A binder for this site on the choline-binding protein of Ligilactobacillus salivarius faces a mixed chemical problem. The strands and loops of the target present aromatic and aliphatic side chains among amides, hydroxyls and lysines, and any polar group covered along with them loses water and needs a new partner.

Target sequence: MTIGEKYIPTQDKVVWYSDDGTMLYGWQNIDGKVYYFDKVTGKMTVGQKNIGGHWYLFDSKGVMQRGFQYISYQNKTVYYNKDGWMLYGHQLINGKKYYFNTITGAKE

Starting minibinder, 86 residues: QEMAFLLKIKNILQAARKYINAARAGNDTKHVRKKMRAYLQYFEMFVPQLEEDLKDADTTPLQAKIMRRHKKNGKGVIKDIKKLLQ

Here is the predicted structure of the unmutated complex.
């Protein structure tokens, strides 16, 4: 049983609480969906974030994205592997060869 | 892990500077301009993240020193590329 998300208006953040009422921090897997909460404030991560040297993408609900993603703000298509890492360079994905810009990850 | 990534940023800054220097030396080719636009996008995304990370209580004094240096240098790269692409 998952204690759900809560918006905290005074701090303009979304946090999550576990079943015992404690706030969630760091990497969390909740019902097969992966989230990242700030290690100090518990703020749910949304958008592009570099964590541990890898670029990730989290949707508006805080869920880590995988696969091909179109980032409209930057007008690029990128690929996130099973661990959520943006990939670069030459890649074999589902039997097909792709090249991603080594700086931005943009599919070329 | 985070420290290894911060050390890697020095190399990314050096690579960006290589293309800036090439453009200034008159090698302002389509390839050099494409590289400069890619580094501009990178640092325009990365500099604000450094600003947020500097507020993180878990950031050590050494990490903060390196982050401040990278922020300053990244802002410089942004400024110089924007001027060259004008």
């Amino acid at each position: 049983m998952t204690i759900g998300e809560k918006y905290i208006p005074t701090q303009d953040k979304v946090v999550w609480y576990s079943d015992d009422g404690t706030m969630l921090y760091g990497w969390q897997n909740i019902d097969g969906k992966v989230y990242y909460f700030d290690k100090v404030t518990g703020k749910m991560t949304v958008g592009q974030k570099n964590i541990g040297g890898h670029w990730y993408l989290f949707d508006s609900k805080g869920v880590m994205q995988r696969g091909f993603q179109y980032i409209s703000y930057q007008n690029k298509t990128v690929y996130y592997n099973k661990d959520g890492w943006m990939l670069y360079g030459h890649q074999l994905i589902n039997g097909k060869k792709y090249y991603f810009n080594t700086i931005t990850g943009a599919k070329e | 892990q985070e420290m290894a990534f911060l050390l890697k940023i020095k190399n990314i800054l050096q690579a960006a500077r290589k293309y800036i220097n090439a453009a200034r030396a008159g090698n302002d080719t389509k390839h050099v301009r494409k590289k400069m636009r890619a580094y501009l996008q990178y640092f325009e995304m990365f500099v604000p993240q450094l600003e947020e990370d500097l507020k993180d209580a878990d950031t050590t004094p050494l990490q903060a020193k390196i982050m401040r240096r990278h922020k300053k240098n990244g802002k410089g790269v942004i400024k110089d590329i924007k001027k060259l692409l004008q």

All structures and outcomes here were predicted by computer and may not reflect real binding. Each variant was made from, and compared with, the best design up to that point, called the baseline.

Replacing tyrosine 39 with arginine, in the binder's second helix, was predicted to disfavor complex formation. The tyrosine had rested against target Ile103, whereas the variant could not be placed reliably on the target. A flexible, charged side chain was probably a poor substitute for a ring beside this hydrocarbon.

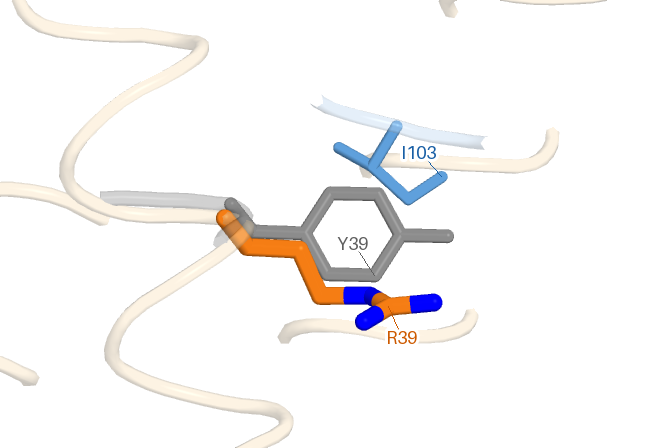
Tyrosine 39 to arginine beside target Ile103, with the old side chain in gray, the new one in orange and the target in blue. Throughout, dashed lines are the polar contacts of just the one model drawn; the description keeps to bonds found in a majority of the models.

Alanine 38 to isoleucine, one position earlier, was unfavorable for predicted binding. The alanine had also touched target Ile103, and the model gave no trustworthy arrangement for the variant. Adding hydrocarbon next to hydrocarbon often helps, but this branched side chain may have fitted poorly near the polar Asn101 and Thr104 of the target.

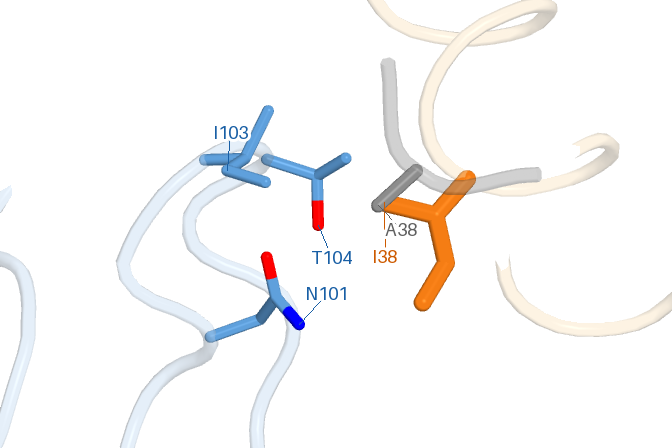
Alanine 38 to isoleucine, with target Asn101, Ile103 and Thr104.

Once glutamine 41 in the second helix was changed to alanine, the modelled interaction was undermined. The glutamine had lain against target Gln74 and Thr104 and hydrogen-bonded to Lys76. The variant's position was uncertain, but a methyl group offers neither that reach nor a hydrogen bond acceptor.

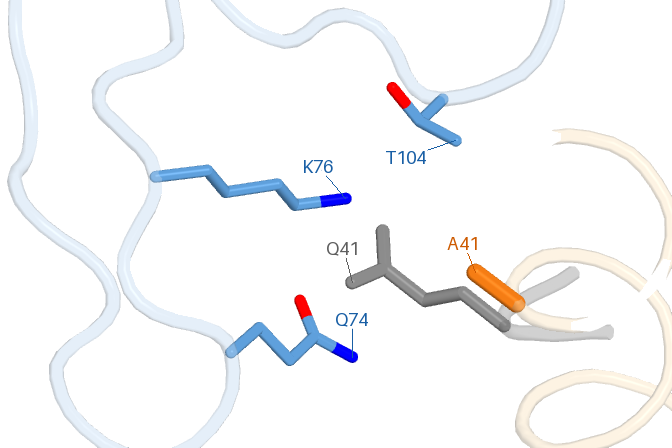
Glutamine 41 to alanine, with target Gln74, Lys76 and Thr104.

Glutamine 49 to isoleucine, further along that helix, was expected to disfavor complex formation. The glutamine had contacted target Lys49 and Asn50, with a hydrogen bond to the Asn50 backbone. No dependable structure emerged for the variant, so the loss of that bond is only a plausible cause.

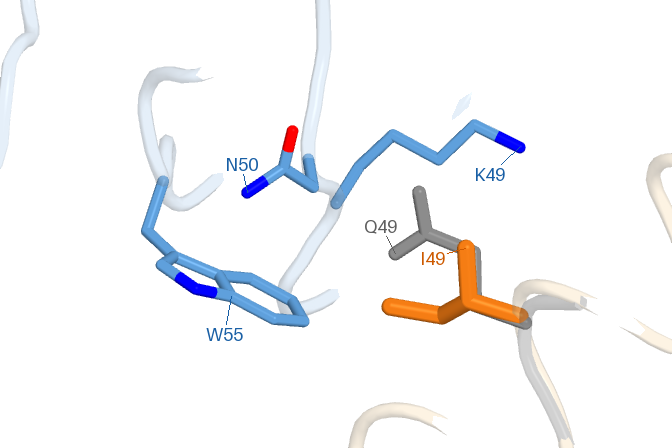
Glutamine 49 to isoleucine, superimposed on the earlier design's pose, with target Lys49, Asn50 and Trp55.

Alanine 38 to aspartate was favorable for predicted binding, and this variant became the baseline. The aspartate kept the contact with target Ile103, reached Thr104 and formed a hydrogen bond to Asn101. Set beside the isoleucine result, this suggested that the position could take a larger side chain if it complemented the polar groups of the target loop.

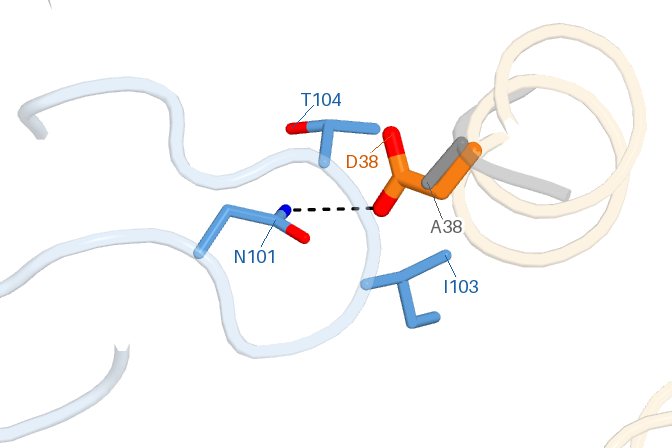
Alanine 38 to aspartate, with target Asn101, Ile103 and Thr104.

With glutamine 41 changed to valine, the computed interaction was weakened. Valine still touched target Thr104 and made a backbone hydrogen bond with Gln74, but the bond to Lys76 disappeared, and binder Asp38 lost its contact with Thr104. A short, nonpolar side chain apparently could not span this part of the site.

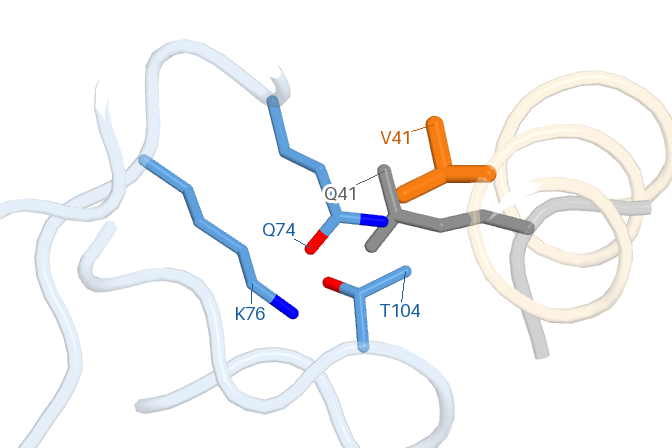
Glutamine 41 to valine, with target Gln74, Lys76 and Thr104.

Phenylalanine 46 to valine, also in the second helix, was predicted to favor complex formation and was carried forward. The phenylalanine had leaned on target Trp55, which valine only grazed. Elsewhere, binder Phe5 gained contact with Trp55, and binder Glu52 formed a salt bridge with target Lys49 while binder Gln49 lost touch with that lysine. The smaller residue may have let its neighbors settle more comfortably, a reminder to look beyond the replaced side chain.

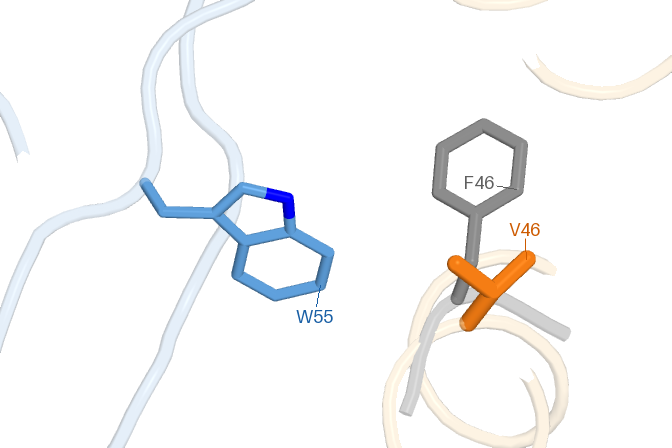
Phenylalanine 46 to valine, with target Trp55.

Aspartate 38 to glutamate was about neutral for predicted binding, so aspartate stayed. Glutamate likewise hydrogen-bonded to target Asn101 and touched Ile103 and Thor104, though its charge came close to the similarly negative target Glu108. Either carboxylate seemed to serve, with nothing gained from extra length.

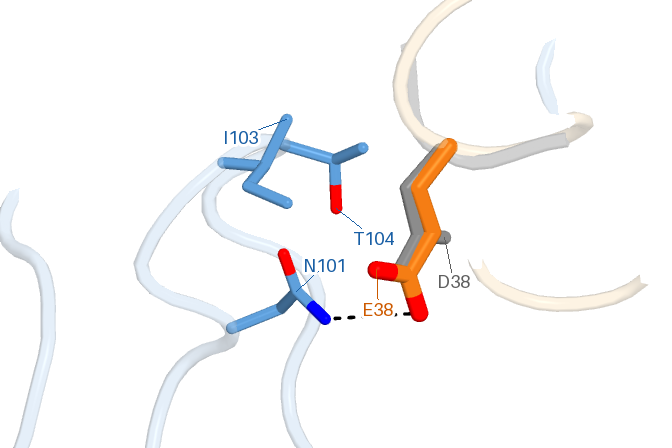
Aspartate 38 to glutamate, with target Asn101, Ile103 and Thr104.

Once isoleucine 12 in the first helix was changed to histidine, the modelled interaction was strengthened, and the replacement joined the baseline. Isoleucine had made no consistent contact with the target, and histidine merely brushed target Thr102 and Ile103. Such marginal contacts did not explain the gain.

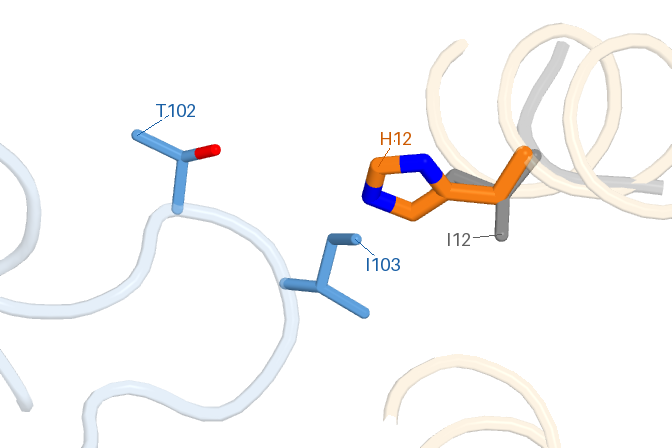
Isoleucine 12 to histidine, with target Thr102 and Ile103.

Phenylalanine 5 to asparagine, together with glutamine 41 to glutamate, was predicted to leave complex formation essentially unaffected, and neither was kept. In the first helix, phenylalanine had covered target Asn50, Gly53 and Trp55, of which asparagine retained only Gly53. Glutamate stayed against target Gln74 and Thr104 and exchanged the hydrogen bond to Lys76 for a salt bridge. Meanwhile, binder Glu52 approached the like charge of target Asp38, and binder Gln1 left target Gly52. Gains and losses may have cancelled, but the two replacements could not be judged separately.

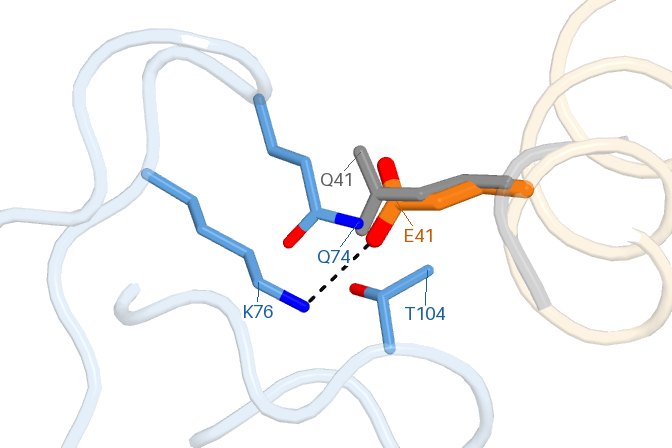
Glutamine 41 to glutamate, with target Gln74, Lys76 and Thr104.

Glutamine 41 to histidine was strongly unfavorable for predicted binding. Histidine gave up the contacts with target Gln74 and Lys76, including the hydrogen bond, and scarcely reached Thr104. Binder Asp38 also parted from target Thr104, and binder Met45 from target Gln48. Although polar, the rigid ring probably could not follow the path of the flexible glutamine and disturbed the fit of neighboring helical turns.

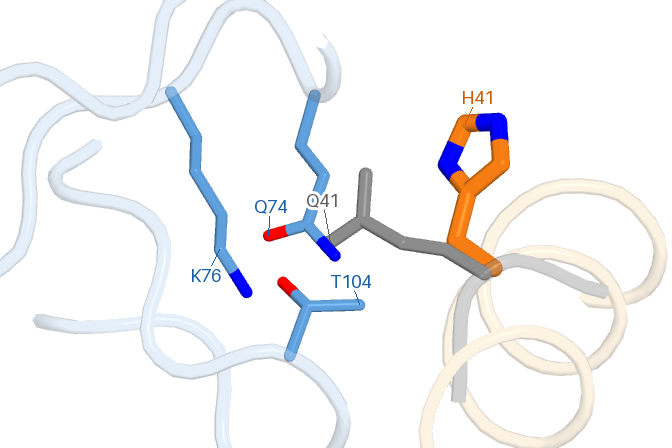
Glutamine 41 to histidine, with target Gln74, Lys76 and Thr104.

After phenylalanine 5 was changed to tyrosine, the computed interaction remained much as in the baseline, which kept phenylalanine. Tyrosine stayed on target Asn50 and Gly53 and added a hydrogen bond to Asn50, but it no longer lay against Trp55, and binder Gln1 lost target Gly52. The new bond may simply have offset those losses.

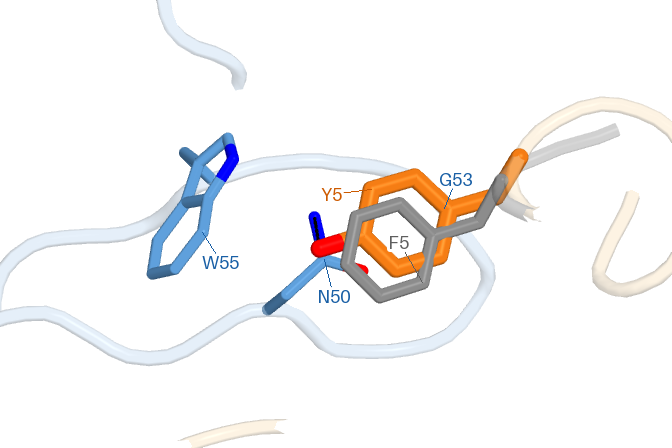
Phenylalanine 5 to tyrosine, with target Asn50, Gly53 and Trp55.

Glutamine 41 to serine was expected to disfavor complex formation. Serine lost target Gln74 and Lys76 and hardly met Thr104, which also slipped away from binder Asp38. In the binder's loop, Asp58 gained contact with target Val40, while Asp56 came near the negative target Asp38. As with alanine and valine, the side chain was probably too short, and a hydroxyl did not compensate.

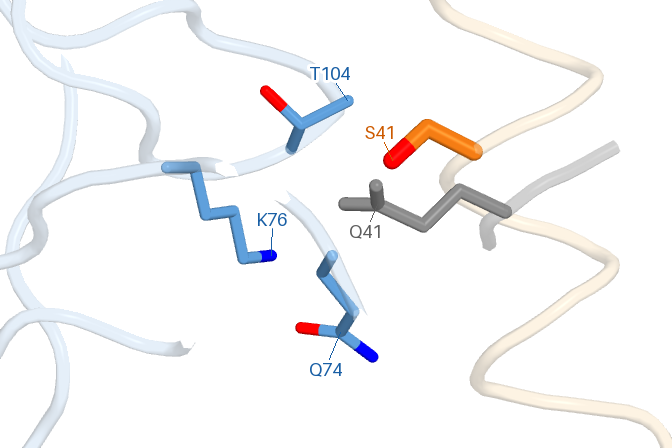
Glutamine 41 to serine, with target Gln74, Lys76 and Thr104.

Glutamate 2 to serine, combined with alanine 57 to proline, was favorable for predicted binding, and both loop replacements entered the baseline. Serine, like glutamate before it, only skimmed target Gly52 and Gly53, whereas proline sat against target Val40, which alanine had just grazed. Binder Gln1 traded its packing on target Gly52 for hydrogen bonds to the Asn50 side chain and the backbones of Asn50 and Gly53, and binder Phe5 lost target Trp55. A better seated amino terminus or a stiffer loop could have contributed, but neither replacement was tested alone.

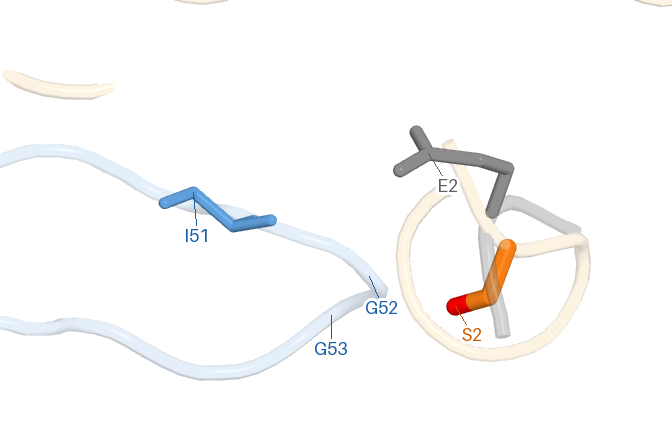
Glutamate 2 to serine, with target Ile51, Gly52 and Gly53.

Tyrosine 42 to phenylalanine, in the second helix, was predicted to make little difference to complex formation and was not adopted. Both rings lay on target Ile103, suggesting that the hydroxyl mattered little. Binder Gln1 lost its bond to the backbone of target Asn50, and binder Gln49 its contact with target Trp55, without evident cost.

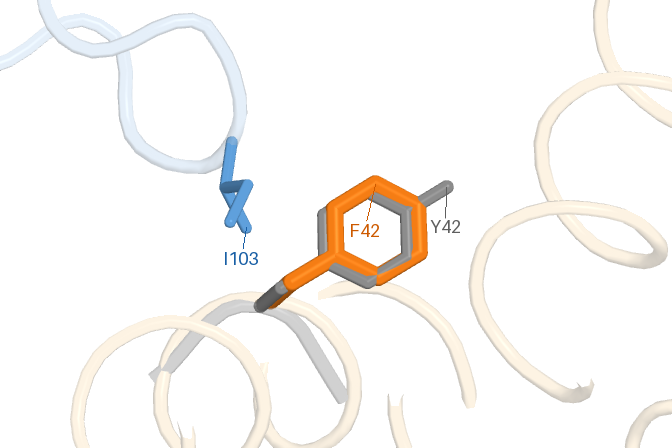
Tyrosine 42 to phenylalanine, with target Ile103.

Glutamate 52 to aspartate, late in the second helix, was roughly neutral for predicted binding, and glutamate remained. Both acids formed the salt bridge with target Lys49, whose flexible side chain presumably absorbed the difference in length.

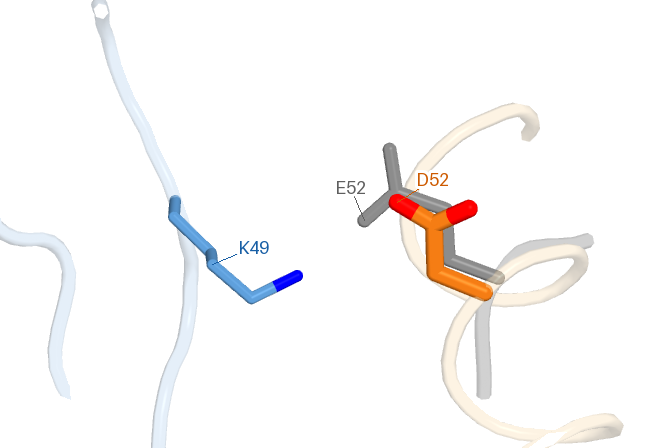
Glutamate 52 to aspartate, with target Lys49.

The highest-ranked design combined glutamate 2 to serine, isoleucine 12 to histidine, alanine 38 to aspartate, phenylalanine 46 to valine and alanine 57 to proline. It stood far above the start in the predictions, and its interface was modelled with confidence.

Final sequence: QSMAFLLKIKNHLQAARKYINAARAGNDTKHVRKKMRDYLQYFEMVVPQLEEDLKDPDTTPLQAKIMRRHKKNGKGVIKDIKKLLQ

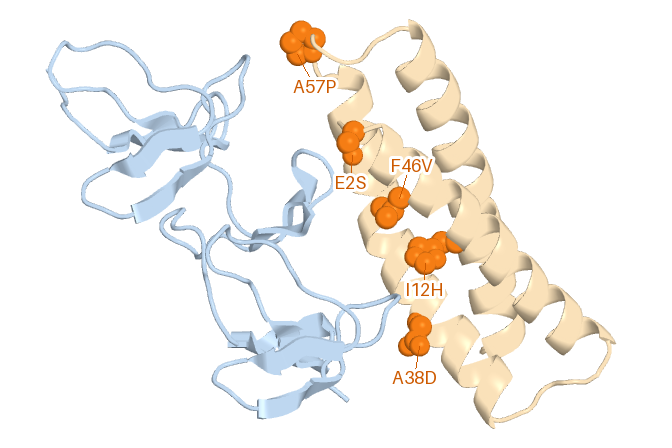
The whole final complex, with the target in pale blue, the binder in pale orange and the side chains that differ from the start as orange spheres.

The predictions favored a binder whose second helix carried most of the interface. Position 38 did best with a carboxylate bonding to target Asn101. Position 41 called for a long, flexible, polar side chain reaching target Lys76, namely glutamine or possibly glutamate, which was tried only in a pair. Rings at 39 and 42 covered target Ile103, with tyrosine or phenylalanine serving at 42. Binder Met45 lay on target Gln48 and Trp55, binder Gln49 bonded to the backbone of target Asn50, and valine was preferred to phenylalanine at 46.

Around this center, the favored design matched charges: binder Lys34 with target Glu108, either acid at 52 with target Lys49, and binder Asp56 and Asp58 with target Lys39. Binder Gln1 and a ring at 5 engaged target Asn50 and Gly53, binder Pro57 met target Val40, and histidine was preferred at 12 for unclear reasons. The predictions argued against arginine at 39, isoleucine at 38 or 49, and short side chains or, above all, histidine at 41.